User: The target is a GTP-binding protein from Gammaproteobacteria: MSISDHALKNDFPEFAANILELRKSDDDFRKLSDDYDSLDKKIRGLEVRDVPTDDQHFNEMKLERARLKDTLYKRLTRY

The starting antibody Fv, numbered sequentially along its heavy (HC) and light (LC) chains, is: VH: QVQLVQSGAEVKKPGASVKVSCKAFGYTFTKHMIHWVRQAPGQGLEWVGWINLKSGKTNYAQKFQGRVTMTRDTSISTAYMELSRLRSDDTAVYYCARATQSGLGLDIWGQGTMVTVSS VL: DIQMTQSPSSVSASVGDRVTIACRASESLFKFLNWYQQRPGKAPQLLIYAATKLESGVPSRFSGSGSGTDFTLTINSLQPEDFATYYCQQSLDDPYTFGGGTKLEIK

A model of the two together, with the target as the first chain:
């Protein structure tokens, strides 16, 4: 099963054009967006592989994803 | 005393198959995935695939798809990798390695099994 | 597949030196990058996982840094047992590809 590489666009389809524009014009936004997409891909990949999931590191990844998502949302709503 | 102990060296002819075993000690076998990694003489590390020891689910690098089979026997805490239709460029040391529970790294490695394929 | 490029391929250094080894990925890994040490004739050993986290039992002279596509392993105050080959590995997605390795030799 293929894991999507476009988590930010999928989460915020109403901002698709703004995401594209910000990724071109704001290096910090591009880095954060790439980090979010990579982290989401890793988490979903672990879930697909049925990795034992009561691990503290796995939970830390999910918390980090939530933080990145919140940061990116705030950037998108300001644009 | 957490360790992985692999079966001994093998010499094979082209076209044959080899099955390498990897026995786990000192931890709950099914709580970790096993990865297989090979290293040709004088070369770097090459990822072969993983097996989920609880479910038996596997995934293999594309170059090995159709030639490699990874299995396990949970009653004896042993993982296996079988490689078929051997070629001379399959000559390598084959390692099994335990993944951490979060899948972040390979924290315990077997000693390696040398597989030599020559005519 | 994610390509991993290590540099340099080899380095000569003296005991007590500071050594850095670079690893570059063809796409962003966030922090899903591991470092391994392989002494001659031995299996690899995990040094660093998640780009910066030191595996248990690894001396504090080893450190990892970086995120995204560019990562660095640093060995402070090189010791005789540190002469080995070092590999990075991405742990983001299948296949979990390794860098080509960096051989650290005594000067």
């Amino acid at each position: 099963m293929s894991i999507s590489d476009h988590a930010l666009k999928n989460d915020f389809p109403e901002f698709a054009a703004n995401i594209l524009e910000l990724r071109k014009s704001d290096d910090d936004f591009r880095k954060l967006s790439d980090d979010y997409d990579s982290l989401d891909k890793k988490i979903r990949g672990l879930e697909v592989r049925d990795v034992p999931t009561d691990d503290q590191h796995f939970n830390e990844m999910k918390l980090e994803r939530a933080r990145l998502k919140d940061t990116l949302y705030k950037r998108l709503t300001r644009y | 005393q957490v360790q992985l102990v692999q079966s001994g060296a093998e010499v094979k002819k082209p076209g044959a198959s080899v099955k390498v075993s990897c026995k786990a000690f000192g931890y709950t076998f099914t709580k970790h995935m096993i990865h297989w990694v090979r290293q040709a003489p004088g070369q770097g590390l090459e990822w072969v695939g993983w097996i989920n020891l609880k479910s038996g689910k596997t995934n293999y690098a594309q170059k090995f798809q159709g030639r490699v089979t990874m299995t396990r026997d949970t009653s004896i805490s042993t993982a296996y990798m079988e490689l078929s239709r051997l070629r001379s460029d399959d000559t390598a040391v084959y390692y099994c390695a335990r993944a951490t529970q979060s899948g972040l790294g390979l924290d315990i490695w077997g000693q390696g099994t040398m597989v030599t394929v020559s005519s | 597949d994610i390509q991993m490029t290590q540099s340099p391929s080899s380095v000569s250094a003296s005991v007590g030196d500071r050594v850095t080894i670079a690893c570059r990925a063809s796409e962003s890994l966030f922090k899903f990058l591991n470092w391994y040490q392989q002494r001659p004739g031995k299996a690899p050993q995990l040094l660093i996982y998640a780009a910066t986290k030191l595996e248990s039992g690894v001396p504090s002279r080893f450190s990892g840094s970086g995120s995204g596509t560019d990562f660095t392993l640093t060995i402070n105050s090189l010791q005789p047992e540190d002469f080995a080959t070092y590999y990075c590995q991405q742990s983001l997605d299948d296949p979990y590809t390794f860098g080509g390795g960096t051989k650290l030799e005594i000067k």

Expert: Every structure and binding outcome here is predicted rather than measured.

User: True or false: LC L92D would cost the binder some of its binding.

Expert: True, much of the predicted binding is lost. LC Leu92, in CDR-L3, rests against target Ser38 and Lys42, and with Asp there the complex cannot be placed reliably. A negative charge might seem to suit a nearby lysine, but nonpolar packing probably matters more here.

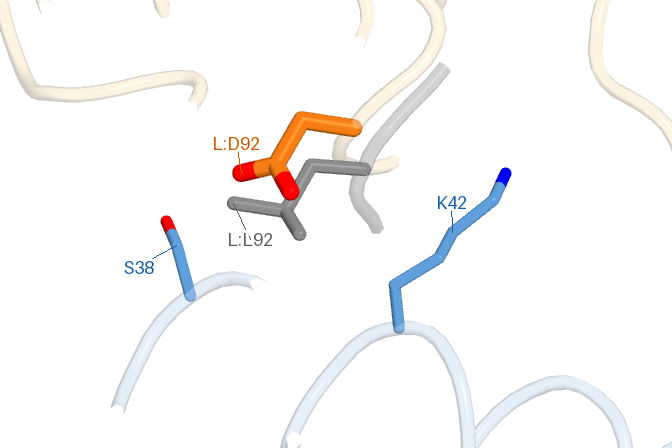
LC L92D, with the old side chain gray, the new one orange, and target Ser38 and Lys42 blue. The close-ups each come from a single predicted structure, whose polar contacts are dashed; the text counts only contacts that most of the models share.

User: Describe the change in predicted affinity resulting from HC W50Y.

Expert: Predicted affinity rises, and this becomes the working design. In CDR-H2, HC Trp50 lies against target Arg49, which the smaller Tyr only grazes. HC Met33 gains contact with target Val51 and Pro52, and the HC Gln101 backbone bonds to target Thr53, although HC Asn52 loses its hydrogen bond to target Arg49. Less bulk may let the neighbouring loops settle better.

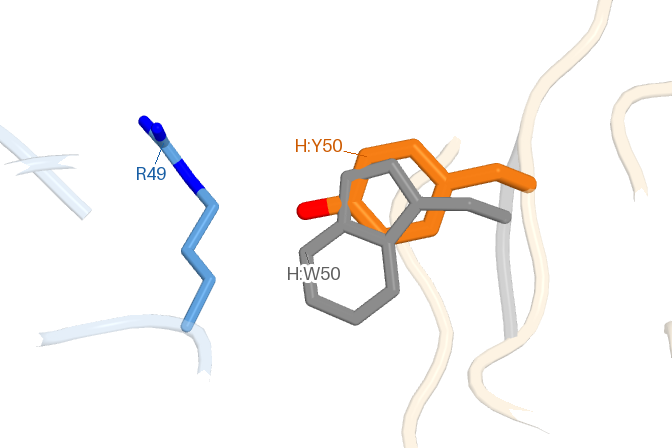
HC W50Y beside target Arg49.

User: Is HC S102F + HC L104V + LC F30P likely to harm binding?

Expert: Yes, it is predicted to be very harmful. HC Ser102 and Leu104, in CDR-H3, touch target His57, while LC Phe30, in CDR-L1, covers target Asp35, Leu39, Glu64 and Leu68. The variant has no dependable binding arrangement. Proline removes an aromatic surface and constrains the backbone, but the blame cannot be assigned to one edit.

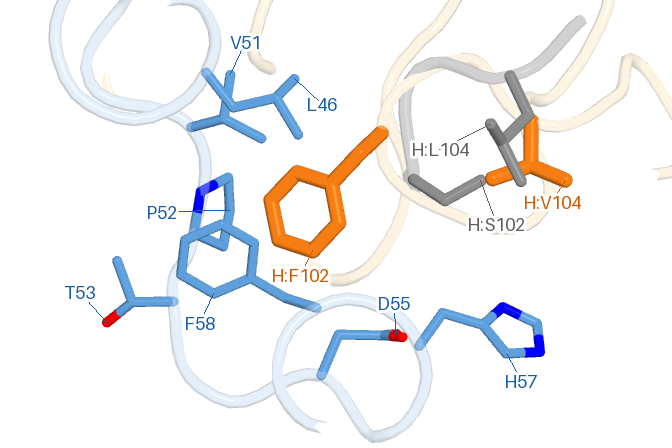
HC S102F and HC L104V near target Val51, Asp55, His57 and Phe58.

User: Categorise LC S28N: affinity-enhancing, affinity-reducing or affinity-neutral.

Expert: Affinity-reducing, by prediction. LC Ser28, in CDR-L1, touches target Asp34 and hydrogen-bonds to target Asp35 and, through its backbone, target Ser38. Asn keeps only Asp35 as a partner. The binder also shifts, losing CDR-H3 contacts with target Thr53 and His57, so the longer side chain seems to fit poorly in this setting.

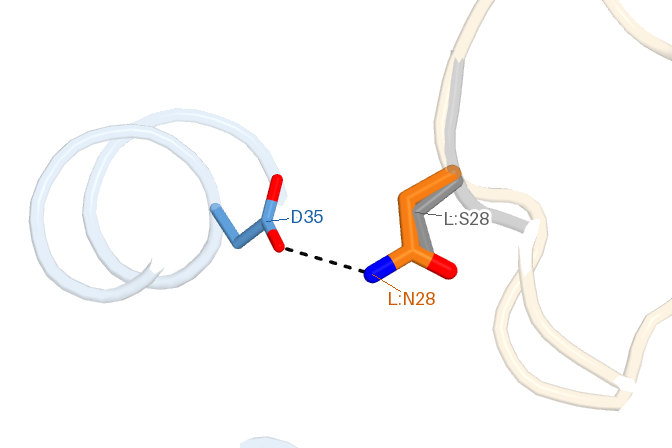
LC S28N by target Asp35, with the old binder laid onto the new pose.

User: Assume HC G103A + HC L104Y + LC S28N is introduced. Is binding predicted to drop?

Expert: Yes, it is predicted to drop. The HC Gly103 backbone bonds to target Lys42, whereas Ala merely brushes target His57. HC Tyr104 keeps the contact with target His57 and adds a hydrogen bond to target Asp55. LC Asn28 again holds only target Asp35, and the binder shifts. The new contacts apparently fail to repay the losses, though the edits' shares are unclear.

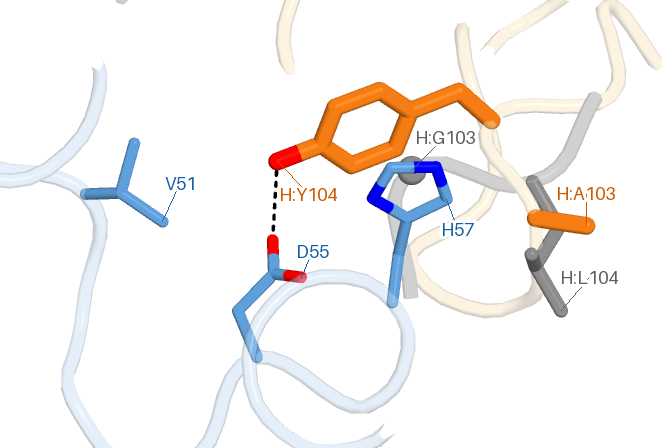
HC G103A and HC L104Y near target Val51, Asp55 and His57, with the old binder laid onto the new pose.

User: True or false: LC S91D would cost some binding.

Expert: False; it gains predicted binding and joins the working design. LC Ser91, in CDR-L3, bonds through its backbone to target Lys42. Asp keeps that bond and adds a salt bridge to the same lysine. This charge pairing plausibly outweighs the contacts lost with target Thr53 and Asp34.

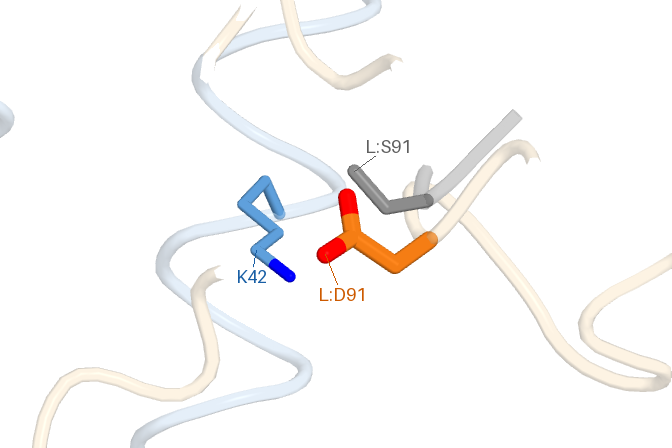
LC S91D beside target Lys42.

User: How does predicted affinity change with LC D93S?

Expert: Predicted affinity holds steady, and the working design keeps Asp. LC Asp93, in CDR-L3, both touches target Lys41 and forms a salt bridge with it, while Ser retains only the packing. That bridge seems to add little, as is common where water competes for the charges.

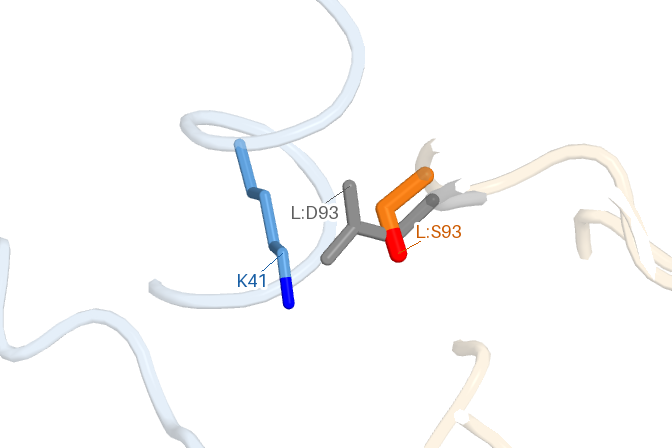
LC D93S beside target Lys41.

User: Is LC F32Y likely to be harmful to binding?

Expert: Yes, harm is predicted. Either ring at this CDR-L1 position sits against target Leu39, Lys42 and Met61. With Tyr, however, HC Gly103 loses its bond to target Lys42 and HC Leu104 leaves target Met61. The added hydroxyl may disturb the neighbouring CDR-H3.

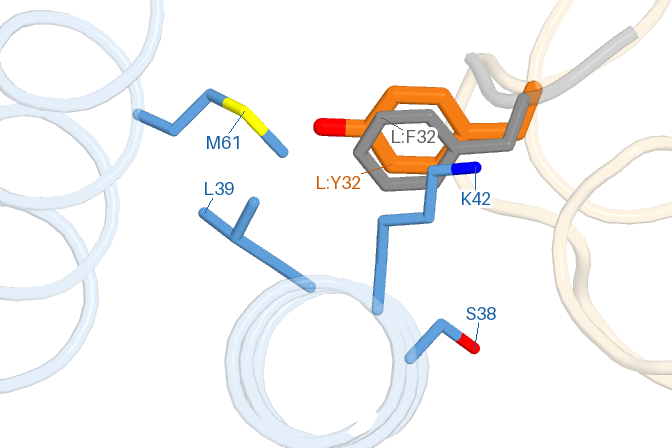
LC F32Y among target Ser38, Leu39, Lys42 and Met61.

User: Does LC L92N count as affinity-enhancing, reducing or neutral?

Expert: Strongly affinity-reducing in the prediction. LC Leu92 now nestles against target Ser38, Lys41 and Lys42, and Asn hardly reaches them. A new hydrogen bond from LC Ser28 to target Ser38 does not compensate. Lysine has a long hydrocarbon stem, which probably favors leucine over a polar amide.

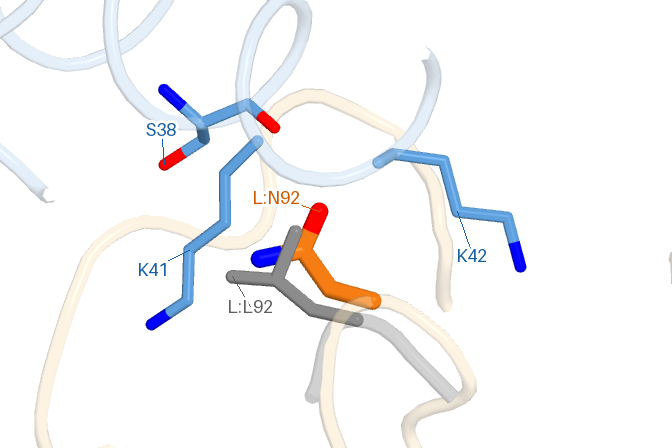
LC L92N facing target Ser38, Lys41 and Lys42.

User: Suppose LC L29Y is introduced. Is binding predicted to drop?

Expert: Yes, it is predicted to drop sharply. Both Leu and Tyr at this CDR-L1 position only skim target Ser38. Neighbours gain contacts with target Asp34, Asp35 and Leu68, but LC Lys31 loses its salt bridge to target Glu64. The leucine may support the loop from within, where a large ring would fit badly.

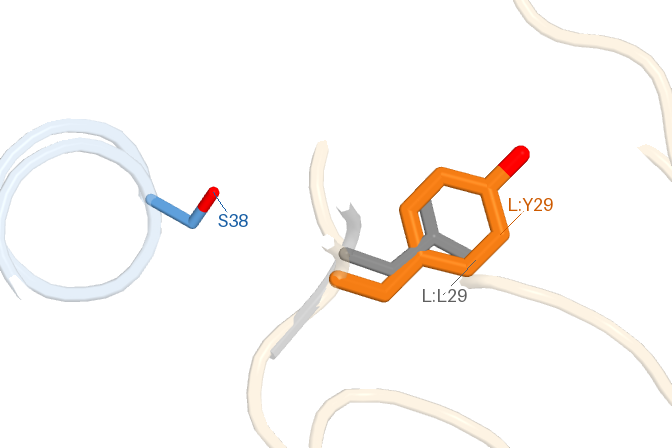
LC L29Y near target Ser38.

User: True or false: HC Q101T would weaken binding.

Expert: False; predicted binding is retained. HC Gln101, in CDR-H3, lightly touches target Val51, Pro52 and Asp55. Thr hydrogen-bonds to that aspartate, while LC Tyr49 meets target His57 and LC Lys53 pairs with target Glu60. The extra contacts bring no clear benefit, so the edit is not carried forward.

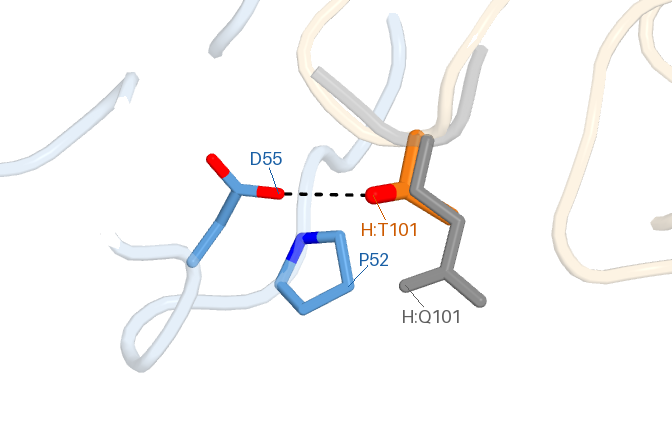
HC Q101T near target Pro52 and Asp55.

User: Describe what LC F30L does to predicted affinity.

Expert: Predicted affinity falls steeply. LC Phe30 spans target Asp35, Leu39 and Glu64. Leu no longer reaches the glutamate, and HC Leu104 also loses target Met61. Being hydrophobic appears insufficient here: the broad ring may be needed to bridge these helical stretches of the target.

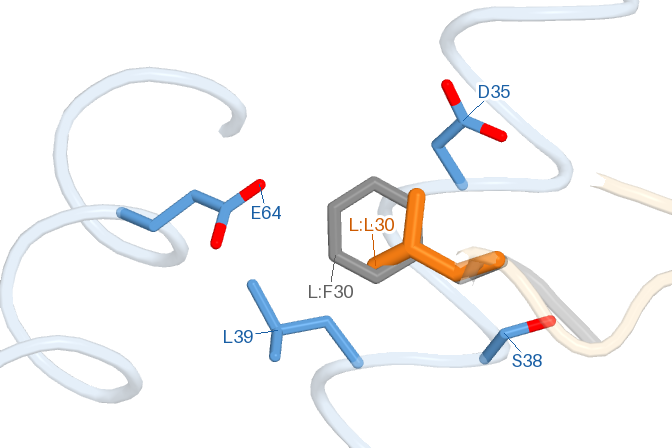
LC F30L with target Asp35, Ser38, Leu39 and Glu64.

User: Is HC M33A likely to hurt binding?

Expert: Yes, it is expected to hurt. HC Met33, in CDR-H1, leans on target Arg49, while Ala has no consistent target contact. A methyl group is probably too short to cover the arginine as the long, flexible methionine does.

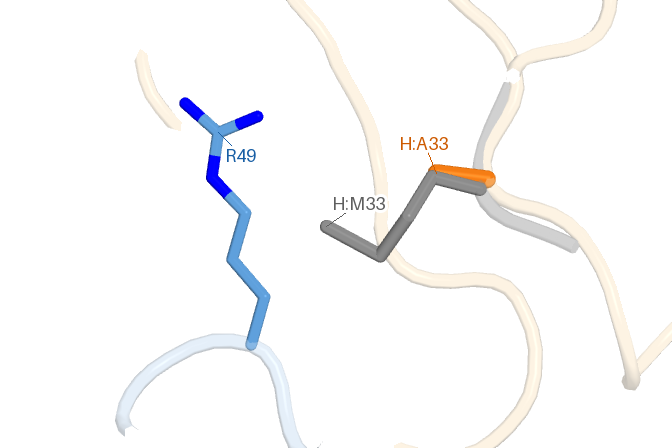
HC M33A beside target Arg49.

User: Categorise LC L92Y as enhancing, reducing or neutral for affinity.

Expert: Reducing, by a large predicted margin. Leucine's fit against target Ser38, Lys41 and Lys42 gives way to a complex with no trustworthy placement. Since Asp and Asn also fare badly, this site seems to need both nonpolar character and moderate size.

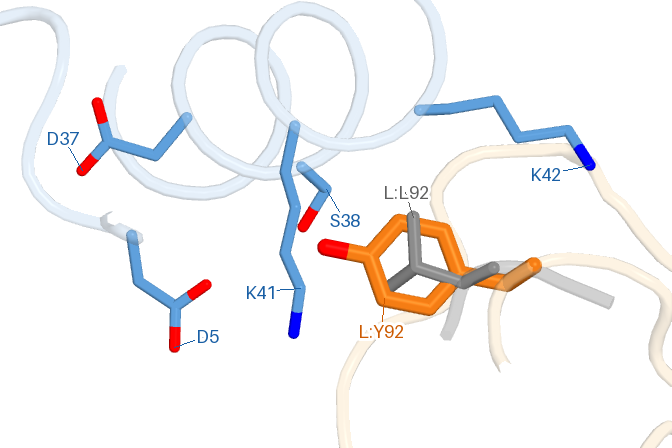
LC L92Y near target Asp37, Ser38, Lys41 and Lys42.

User: With LC L29T introduced, is binding predicted to drop?

Expert: Yes, a large drop is predicted. Thr, like Leu, makes only glancing contact with target Ser38, so the contacts do not explain it. That both a smaller and a larger replacement suffer is consistent with LC Leu29 shaping CDR-L1.

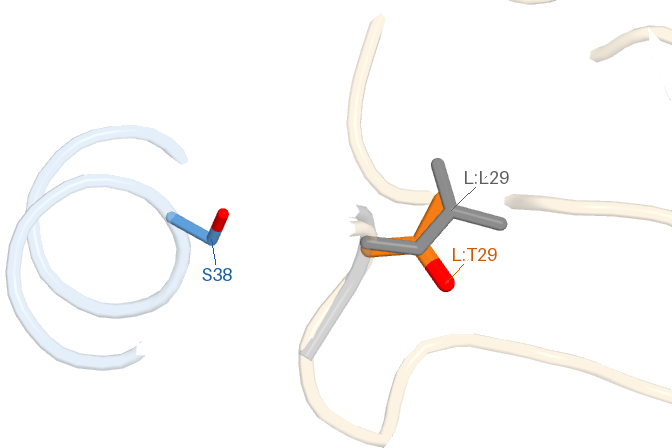
LC L29T near target Ser38.

User: True or false: LC S28N would cost the current working design some binding.

Expert: False; it gains predicted binding and is kept. Here LC Ser28 offers only its backbone bond to target Ser38. Asn preserves that, rests on target Asp34 and adds hydrogen bonds to target Asp35 and Ser38. The background differs from the earlier single-edit variant only by LC S91D, which may seat the binder so that the amide adds contacts without displacing others.

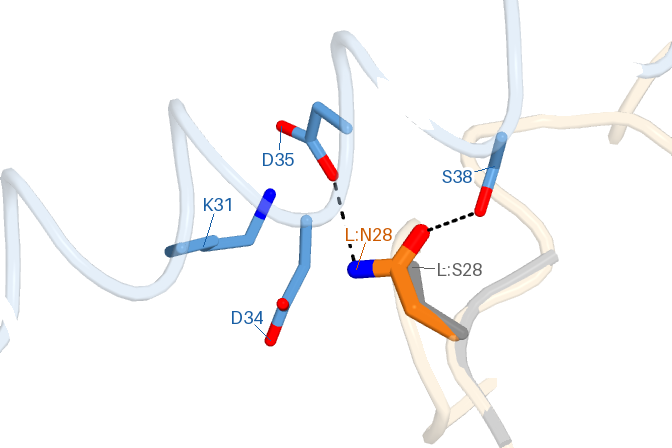
LC S28N among target Lys31, Asp34, Asp35 and Ser38.

User: Describe the change in predicted affinity from HC Y50V + HC G103L + LC E27D.

Expert: Predicted affinity rises, and all three enter the working design. HC Val50 keeps the contact Tyr now makes with target Arg49. HC Leu103 trades glycine's backbone bond to target Lys42 for packing against target His57 and Phe58. In CDR-L1, LC Asp27 gives up a faint contact with target Lys41. The binder shifts, bringing HC Ser55 and Lys57 onto target Asp50 and taking LC Phe32 off target Met61. Covering the aromatic patch may help, but no variant isolates any of these edits.

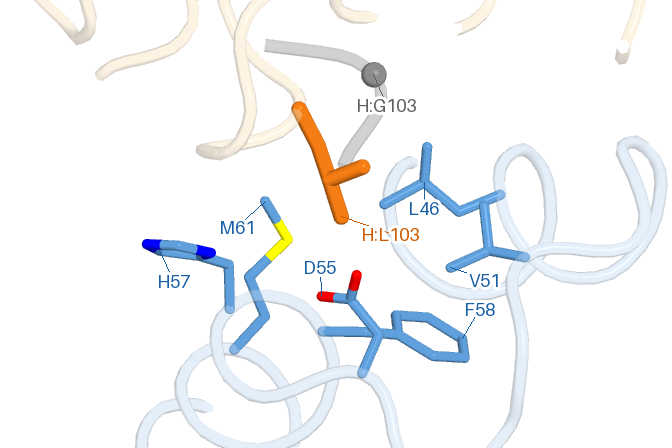
HC G103L near target Leu46, His57, Phe58 and Met61.

User: Is HC S102P likely to be harmful to binding?

Expert: Yes, severely so in the prediction. HC Ser102 touches target His57, whereas Pro also reaches target Leu46, Val51, Asp55 and Phe58. Yet HC Ser55 loses target Asp50, and LC Asn28 loses a bond to the backbone of target Asp34. Proline may strain CDR-H3, a cost that its wider contact would not reveal.

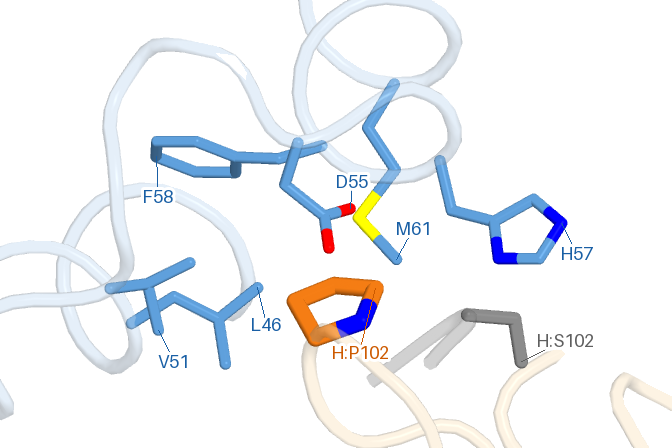
HC S102P among target Leu46, Val51, Asp55, His57 and Phe58, with the old binder laid onto the new pose.

User: Which design is best overall?

Expert: The best carries HC W50V + HC G103L + LC E27D + LC S28N + LC S91D. It is predicted to bind far better than the start, with a confidently modelled interface.

Its sequence is: VH: QVQLVQSGAEVKKPGASVKVSCKAFGYTFTKHMIHWVRQAPGQGLEWVGVINLKSGKTNYAQKFQGRVTMTRDTSISTAYMELSRLRSDDTAVYYCARATQSLLGLDIWGQGTMVTVSS VL: DIQMTQSPSSVSASVGDRVTIACRASDNLFKFLNWYQQRPGKAPQLLIYAATKLESGVPSRFSGSGSGTDFTLTINSLQPEDFATYYCQQDLDDPYTFGGGTKLEIK

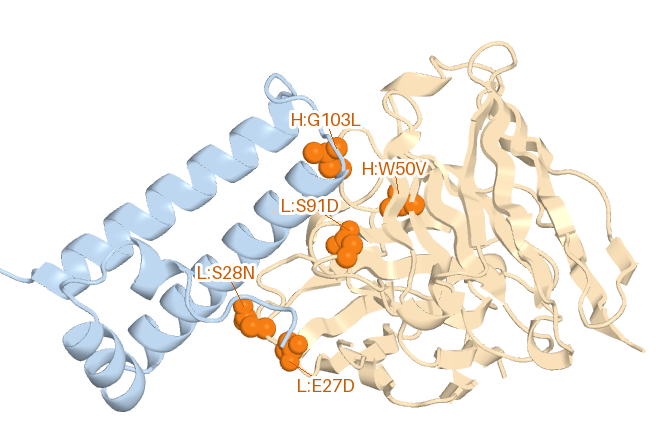
The whole final complex, with the target pale blue, the binder pale orange and side chains that differ from the start as orange spheres.

User: What does this target want from a binder?

Expert: The predictions favor closely fitted nonpolar side chains against the helical face around target Ser38, Leu39 and Lys42: Phe at LC 30 and 32 and Leu at LC 92, with LC Leu29 probably supporting its loop. Beside them, they favor Asp at LC 91 near target Lys42, although only its backbone bond persists in the final complex. Asn at LC 28 helps only in the variant that already has that Asp.

Around target Arg49, they favor the long HC Met33 and something smaller than Trp at HC 50, while LC Asp94 and Tyr96 supply polar contacts that no variant tests. Leu at HC 103 against target His57 and Phe58 is favored as part of a combination. Ser at LC 93 and Thr at HC 101 are tolerated.

The predictions argue against polar or bulky residues at LC 92, replacing LC Leu29, shrinking LC Phe30 or HC Met33, adding a hydroxyl to LC Phe32, and placing proline at HC 102, even where such an edit adds contacts.